# Reading an antibody interface with a nucleotidyltransferase

Our target is a nucleotidyltransferase from the Patescibacteria group, possibly a single domain of it. The site is a helical surface where leucines lie among charged and polar residues.

Target sequence: MNEIIASFGKSLQRLEEVLQVQKTIIARDAAIQRFEFTVELAWKSIQQFLRVQNIVCRSPKQCLEEAFKFGLVADNPLWLKMMEDRNLTVHTYNEETAEKIYSHLKDYLEPLGELREKLEKTTG

Starting antibody Fv: VH: QVQLVQSGAEVKKPGASVKVSCKGSGYTFTLHDIHWVRQAPGQRLEWIGEIDPDDGGTKYNQKFKGRVTLTVDISASTAYMELSSLRSEDTAVYYCARSFYLSGNTILRIWGQGTLVTVSS VL: DVVMTQSPLSLPVTPGEPASISCRSSQSLVNSEGLTTLNWYLQKPGQSPQLLIYGASIQLSGVPDRFSGSGSGTDFTLKISRVEAEDVGVYYCMQSVEDPPTFGQGTKVEIK

Structure prediction before any mutation:
């Protein structure tokens, strides 16, 4: 039941870890990989939470919309930006895109941390 | 725009109580803990306590335990700090702040404008 | 309580020059997850505190790049690479490794 939420929490911790390290190409690419994994686990955690509430969602965008309606996440435009960046990492990857995405990652720590905290409060 | 707006300045006598309000706007009130911090003239910031608006759970600095009560009114999106048995050393600016937690770090992200409480005879 | 000690307490700076503020804790600020729980705030004259840096080194979005944080364990540093007039105020470090969270004494940065 809580395995996905625990994995989300650990993934977020590892993302924060790499963002505390001096930037190198290796650290940047690690941060982007950890970001991809963290966003995947975030929406899967939302999906699992909402399923317990008898709310079905089948995509990251749909799950975020339902999470907002439910009150699980704040209306924060960074969620949409986060999904856009995740899609860029999956479908289009080059040096320019990697630098752009990396420059946004620190901004995503706040909304992701708030989600983790809310999920842990309501499942604990 | 996320804001915390506090009630106005108060002048109180020793032994009285004061209740400071902190109204949140621009966000879902129950998603974030509210902290209270004070700053006496010329002194460092001092944490008083926190409240989780979702379940009303509180945590207090032991220095103030027994004199401070934190409450919320979810329907008004407002948090309250009540401090009783006031002394002259309680003269300070009282701030509310909205936090988020990241990997166990308490981060005070958004601050109210402060409320001056003056305790004098 | 964890004691936070800042130095210097007063730091007059010529505009355009660097500034460095030290914060030392009475115990390690690394929590059980292995992450550093040290935050930096600036209180400009007549204003409430504002967050600059969290997790010792993570700069909040919108904070100028001239601000940087570093350090580990018990010793932390906030640097301003080129001080501007808008940077005047009192800088506080804050720990949240242990309850209650505690602040340093503050370092007043002013233009000389």
């Amino acid at each position: 039941m809580n395995e996905i939420i625990a994995s989300f929490g650990k993934s977020l911790q590892r993302l924060e870890e790499v963002l505390q390290v001096q930037k190198t190409i290796i650290a940047r690419d690690a941060a982007i990989q950890r970001f991809e994994f963290t966003v995947e686990l975030a929406w899967k955690s939302i999906q699992q939470f909402l399923r317990v509430q008898n709310i079905v969602c089948r995509s990251p965008k749909q799950c975020l919309e339902e999470a907002f309606k439910f009150g699980l996440v704040a209306d924060n435009p960074l969620w949409l930006k986060m999904m856009e960046d995740r899609n860029l990492t999956v479908h289009t990857y080059n040096e320019e895109t990697a630098e752009k995405i990396y420059s946004h990652l620190k901004d995503y720590l706040e909304p992701l941390g708030e989600l983790r905290e809310k999920l842990e409060k309501t499942t604990g | 725009q996320v804001q915390l707006v506090q009630s106005g300045a108060e002048v109180k006598k020793p032994g009285a109580s004061v209740k400071v309000s902190c109204k949140g706007s621009g966000y879902t009130f129950t998603l974030h803990d509210i902290h209270w911090v004070r700053q006496a003239p010329g002194q460092r910031l001092e944490w008083i306590g926190e409240i989780d608006p979702d379940d009303g759970g509180t945590k207090y600095n032991q220095k103030f335990k027994g004199r401070v009560t934190l409450t919320v009114d979810i329907s008004a999106s407002t948090a309250y700090m009540e401090l009783s048995s006031l002394r002259s050393e309680d003269t300070a600016v009282y701030y509310c702040a909205r936090s988020f937690y990241l990997s166990g770090n308490t981060i005070l992200r958004i601050w109210g404008q402060g409320t001056l409480v003056t305790v004098s005879s | 309580d964890v004691v936070m000690t800042q130095s210097p307490l007063s730091l007059p700076v010529t505009p355009g020059e660097p500034a460095s503020i030290s914060c030392r804790s009475s115990q390690s600020l690394v929590n059980s997850e292995g992450l550093t729980t040290l935050n930096w705030y600036l209180q400009k004259p007549g204003q409430s505190p504002q967050l600059l840096i969290y997790g010792a080194s993570i700069q909040l979005s919108g904070v100028p790049d001239r601000f940087s944080g570093s350090g580990s364990g018990t010793d932390f540093t906030l640097k301003i690479s080129r001080v501007e007039a808008e940077d005047v105020g009192v800088y506080y470090c804050m720990q949240s490794v242990e309850d209650p969270p505690t602040f340093g004494q503050g370092t007043k940065v002013e233009i000389k």

Binder residues are marked HC (heavy chain) or LC (light chain), unmarked residues are the target's, and numbering is sequential along each chain. Every structure and outcome here is computed rather than measured. Each mutant is built on and compared with the baseline, the best design so far.

## LC L35→G and LC I58→R

Problem: LC L35 rests against Q13, E16 and E17, and LC I58 against E16, Q20 and L109. So if I introduce glycine and arginine respectively, does predicted binding go down?

Solution: Yes, it drops sharply, and we keep the baseline. No reliable pose emerges. Lost hydrophobic packing is plausible, but we cannot separate the mutations.

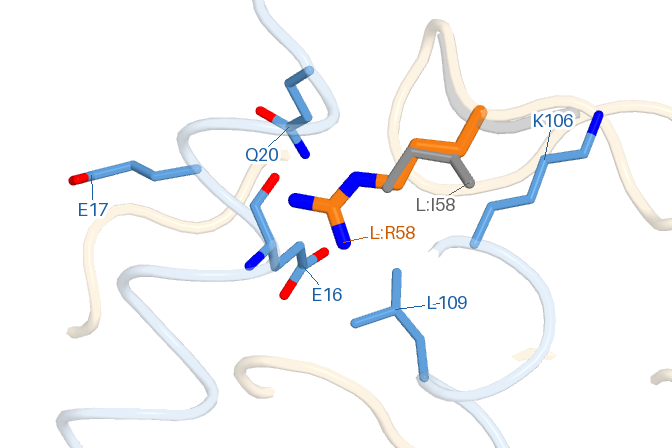
LC I58→R, overlaid on the baseline pose, with the old side chain gray, the new orange, and target residues including E16, Q20 and L109 blue. These views use one predicted model apiece and draw its polar contacts as dashes; the text follows the consensus of the predictions, so the two can differ.

## HC D33→N and LC L35→F

Problem: HC D33 forms a salt bridge with K121, while LC L35 contacts Q13, E16 and E17. If we make both mutations, do we lose affinity?

Solution: No, predicted affinity is roughly kept, and the baseline stays. The salt bridge and some LC contacts disappear, but phenylalanine covers the same three residues, suggesting that another large hydrophobe can serve.

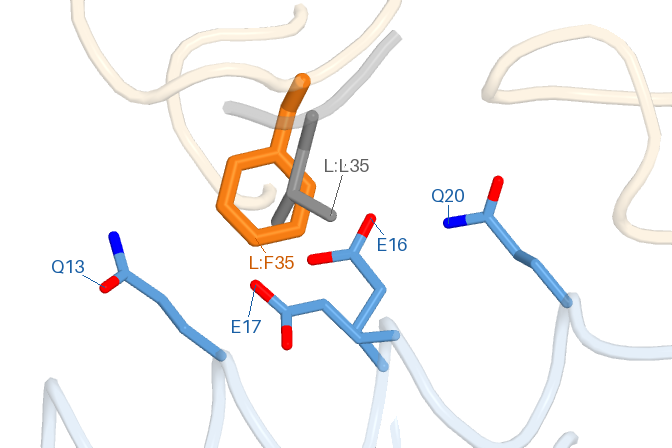
LC L35→F beside Q13, E16, E17 and Q20.

## HC T28→D

Problem: HC T28 has no consistent target contact. What change in predicted affinity results from aspartate?

Solution: Predicted affinity rises, and this becomes the baseline. Aspartate only grazes K118, and LC Q59 loses its hydrogen bond to K106. Attraction to the positive K118, which needs no tight contact, may explain the gain.

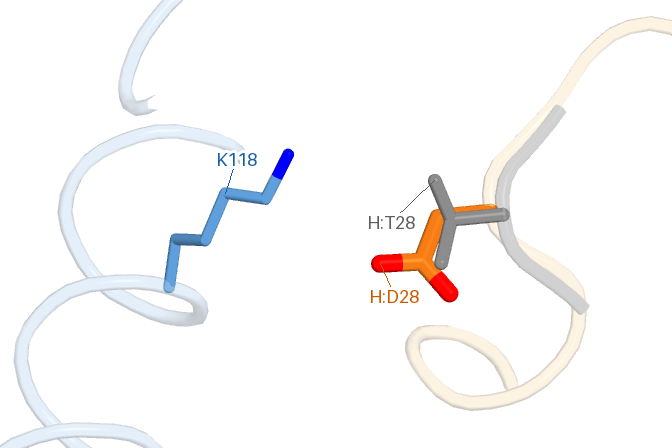
HC T28→D near K118, with the old binder overlaid on the new pose.

## HC T30→Y and HC Y101→H

Problem: HC T30 has a backbone hydrogen bond to K121, and HC Y101 lies against E117. How would these mutations change engagement with the target?

Solution: They strengthen predicted engagement, and both carry forward. Tyrosine keeps the backbone bond, histidine merely brushes E117, and LC S61 loses a hydrogen bond to D107. These contacts do not explain the gain.

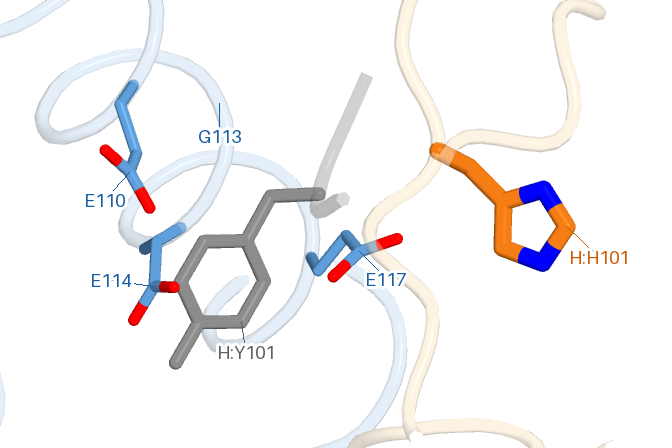
HC Y101→H near E110, G113, E114 and E117.

## HC Y30→W and HC R109→Q

Problem: HC Y30 bonds to K121 through its backbone, and HC R109 presses against E110 in a salt bridge. Can you work out how these mutations affect recognition?

Solution: Predicted recognition suffers greatly, so the baseline stands. The binder cannot be placed with confidence. Losing the charge pair is a plausible cause, although tryptophan's bulk may contribute.

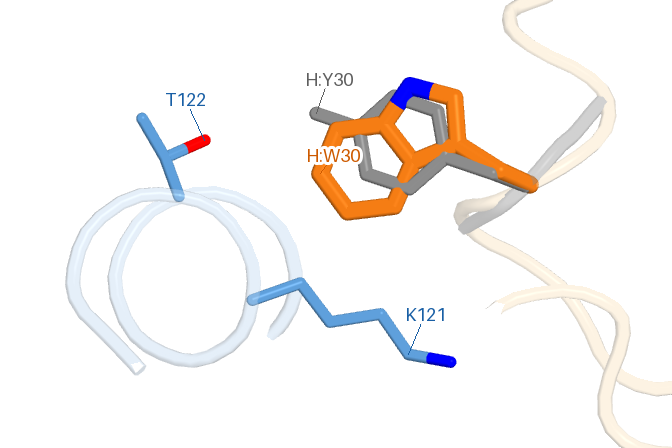
HC Y30→W near K121 and T122, overlaid on the baseline pose.

## LC T36→L and LC S57→A

Problem: The backbone of LC T36 hydrogen-bonds to Q20, while LC S57 bonds to Q20's backbone. If I introduce leucine and alanine, does binding go down?

Solution: No, predicted binding goes up, and both join the baseline. Leucine preserves the backbone bond, and alanine settles against Q20. Less polar surroundings may suit this spot, though neither mutation is tested alone.

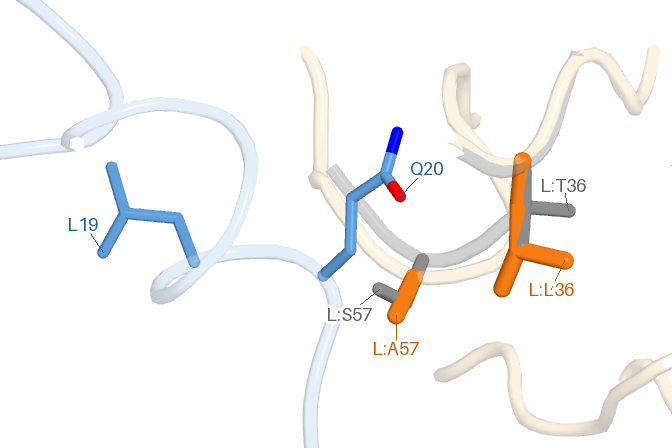
LC T36→L and LC S57→A beside L19 and Q20.

## HC L31→D and HC D52→R

Problem: HC L31 leans on K118, and HC D52 forms a salt bridge with K121. If we make these mutations, do we lose affinity?

Solution: Yes, predicted affinity falls, and the baseline stays. Aspartate gains a salt bridge with K118 and a backbone bond to K121, but arginine finds no steady partner and HC Y30 loses hold of K121. Reversing the charge near that lysine probably outweighs the gains.

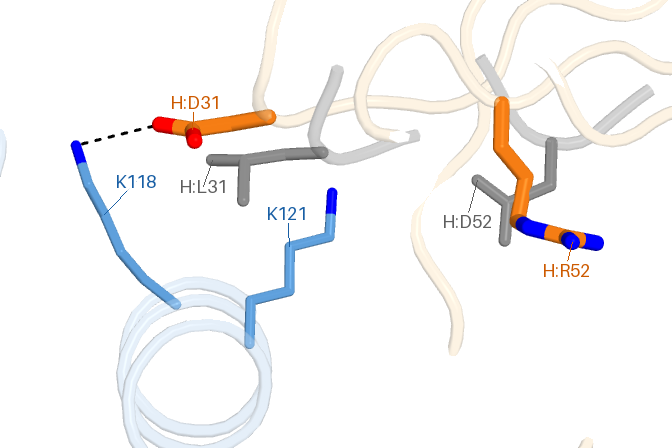
HC L31→D and HC D52→R with K118 and K121.

## LC Y54→S and LC G55→L

Problem: Framework residue LC Y54 lies against L109, and LC G55 just reaches Q20. How does predicted affinity change with serine and leucine?

Solution: It falls steeply, and neither is kept. Leucine contacts E16 and makes a backbone bond to Q20, but serine loses L109, and HC L102 leaves L12. Disrupted packing around these target leucines is a likely cost.

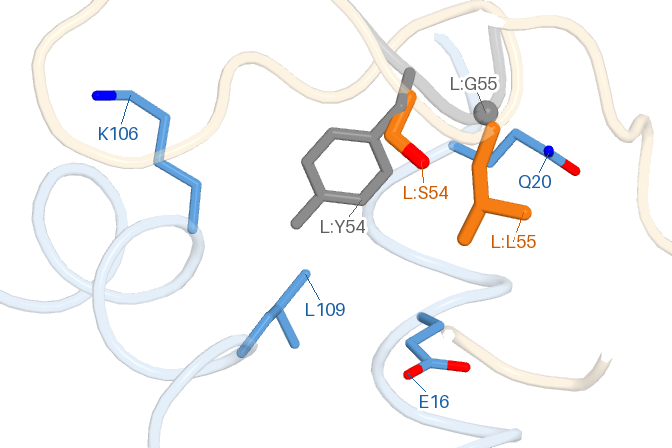
LC Y54→S and LC G55→L among E16, Q20, K106 and L109.

## LC L36→T and LC I58→L

Problem: LC L36 has a backbone bond to Q20, and LC I58 now contacts L19, Q20 and L109. How would these mutations change engagement?

Solution: They greatly weaken predicted engagement, so we retain the baseline. Threonine keeps the bond, but the new leucine misses L109 and LC A57 loses Q20. Isoleucine's shape may matter, as may undoing the earlier LC T36→L.

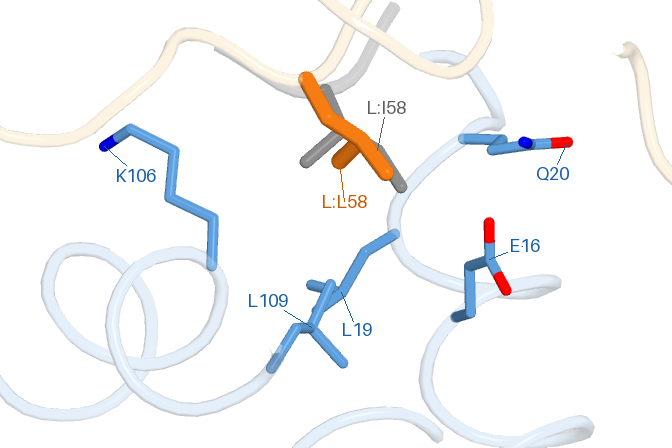
LC I58→L near L19, Q20 and L109.

## LC I58→E

Problem: LC I58 nestles against L19, Q20 and L109. Can you help me understand what glutamate alone does to recognition?

Solution: Predicted recognition suffers badly, and the baseline holds. There is no dependable pose to inspect, but burying a charge between two target leucines is probably costly.

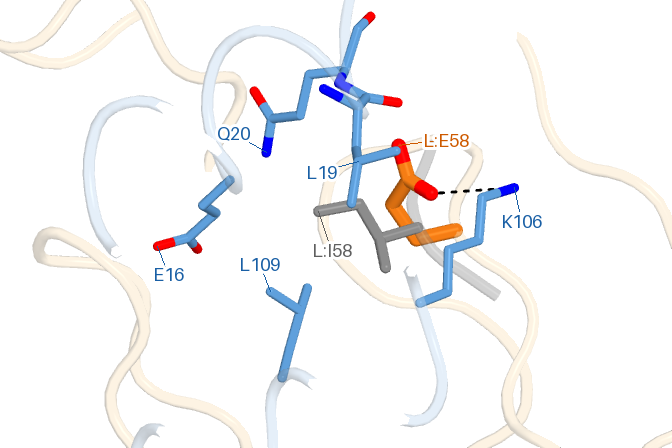
LC I58→E with E16, L19, Q20, K106 and L109.

## LC L35→R and LC L36→S

Problem: LC L35 spans Q13, E16, E17 and Q20, and the LC L36 backbone bonds to Q20. So if I introduce arginine and serine, does binding go down?

Solution: Yes, predicted binding drops sharply, and the baseline remains. The pose is uncertain. Although nearby glutamates might attract arginine, this loop seems to favor hydrophobic bulk at one or both positions.

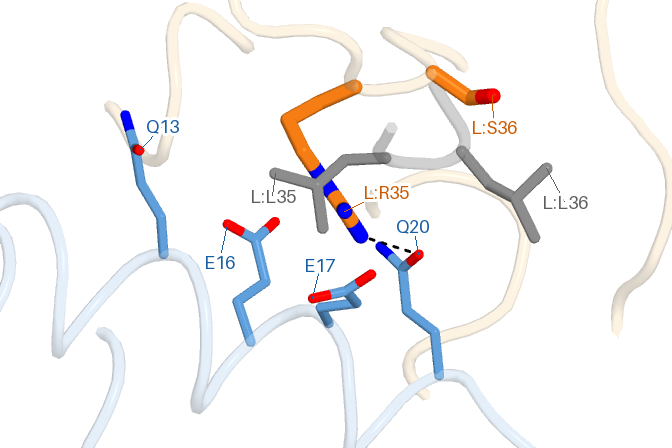
LC L35→R and LC L36→S beside Q13, E16, E17 and Q20.

## HC Y30→I and LC S61→V

Problem: HC Y30 meets K121 through packing and a backbone bond, and LC S61 again hydrogen-bonds to D107. If we make both mutations, do we lose affinity?

Solution: No, predicted affinity is about the same, leaving the baseline in place. Isoleucine retains the backbone bond, and valine rests against D107. Both positions appear to allow some variation.

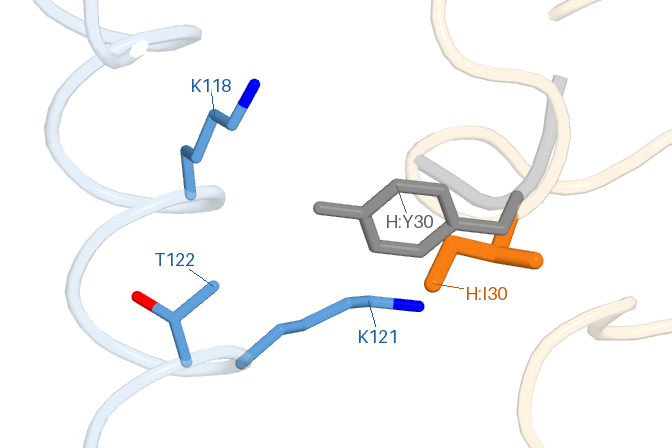
HC Y30→I near K118, K121 and T122.

## LC Y54→W

Problem: LC Y54 contacts L109. What change in predicted affinity follows from tryptophan?

Solution: Predicted affinity falls, so tyrosine stays. Tryptophan touches E16 and L109, but HC L102 loses L109 and HC H101 loses its backbone bond to R116. The larger ring may displace the neighboring HC loop.

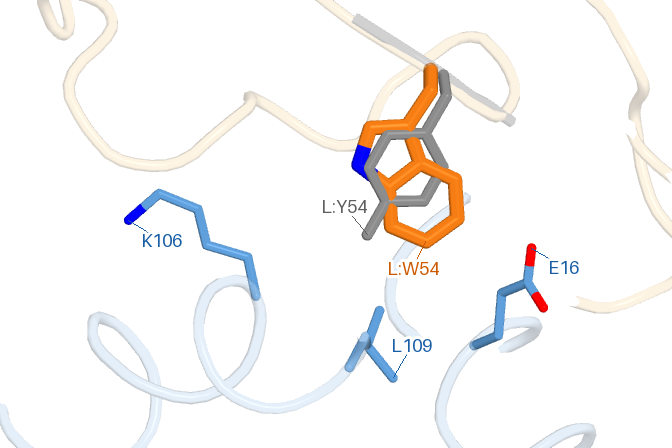
LC Y54→W beside E16, K106 and L109.

## LC L36→F and LC A57→D

Problem: LC L36 bonds to Q20 through its backbone, and LC A57 sits against the same residue. How would these mutations change engagement?

Solution: They severely weaken predicted engagement, and we keep the baseline. Without a trustworthy pose, we can only suspect that the ring or the charge fits poorly near Q20.

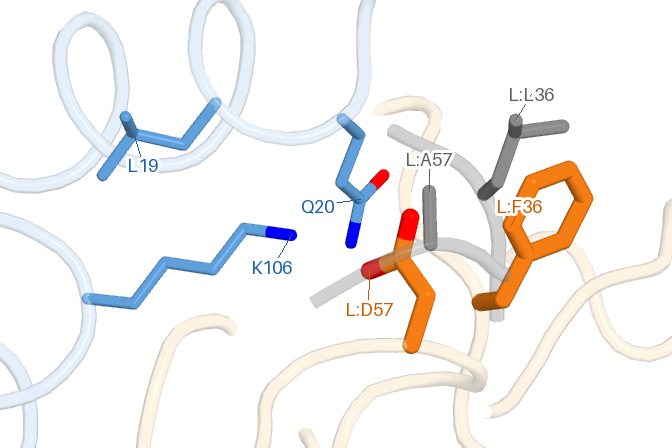
LC L36→F and LC A57→D near L19, Q20 and K106.

## LC G55→I and LC S61→R

Problem: LC G55 lightly touches Q20, and LC S61 hydrogen-bonds to D107. What do you suppose these mutations do to recognition?

Solution: Predicted recognition suffers heavily, and neither carries forward. No convincing pose results. Both mutants that enlarge LC G55 fare poorly, suggesting limited room, but each includes a second mutation.

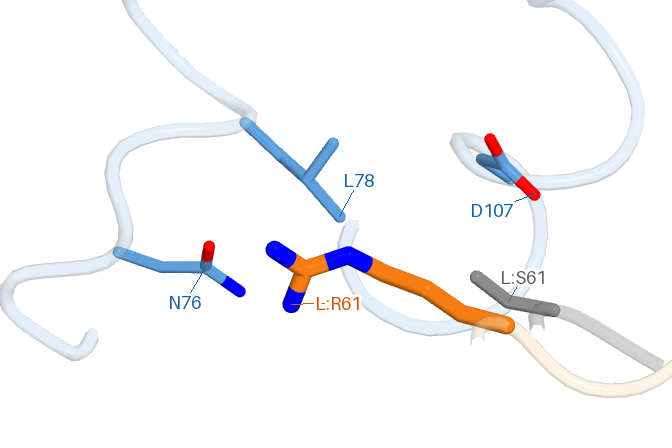
LC S61→R near N76, L78 and D107.

## What the target asks of a binder

The best design combines HC T28→D, HC T30→Y, HC Y101→H, LC T36→L and LC S57→A. Its predicted binding ranks far above that of the start, with a confidently modelled interface.

Its sequence: VH: QVQLVQSGAEVKKPGASVKVSCKGSGYDFYLHDIHWVRQAPGQRLEWIGEIDPDDGGTKYNQKFKGRVTLTVDISASTAYMELSSLRSEDTAVYYCARSFHLSGNTILRIWGQGTLVTVSS VL: DVVMTQSPLSLPVTPGEPASISCRSSQSLVNSEGLLTLNWYLQKPGQSPQLLIYGAAIQLSGVPDRFSGSGSGTDFTLKISRVEAEDVGVYYCMQSVEDPPTFGQGTKVEIK

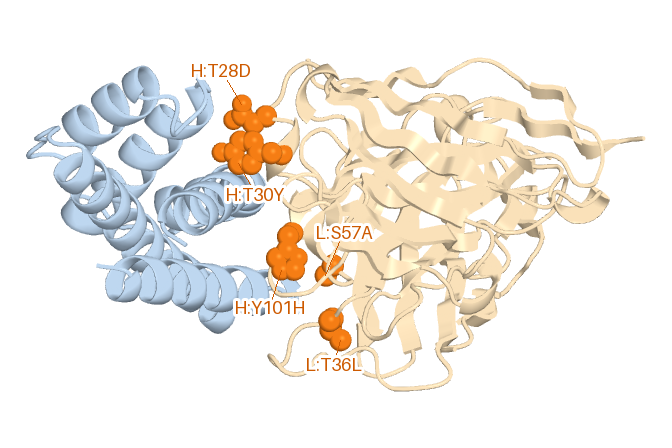
The whole complex, with the target pale blue, the binder pale orange, and side chains that differ from the start as orange spheres.

The predictions favor matched charges on the HC side. HC D28 pairs with K118 in the final model, HC D52 and HC D54 with K121, HC R98 with E110 and E114, and HC R109 with E110.

They also favor closely fitted hydrophobic side chains over L12, L19 and L109, supplied by HC L102, LC Y54 and LC I58. Nearby, they prefer leucine or phenylalanine at LC 35, and LC L36 together with the small LC A57 beside Q20. HC 30 and LC 61 seem to allow some latitude.

The clearest things to avoid are glutamate at LC 58 and tryptophan at LC 54. Paired mutations also argue against removing the charge partners of E110 and K121, enlarging LC G55, or making LC 35 and LC 36 polar. In these models, an added contact can cost more than it brings if its neighbors lose theirs.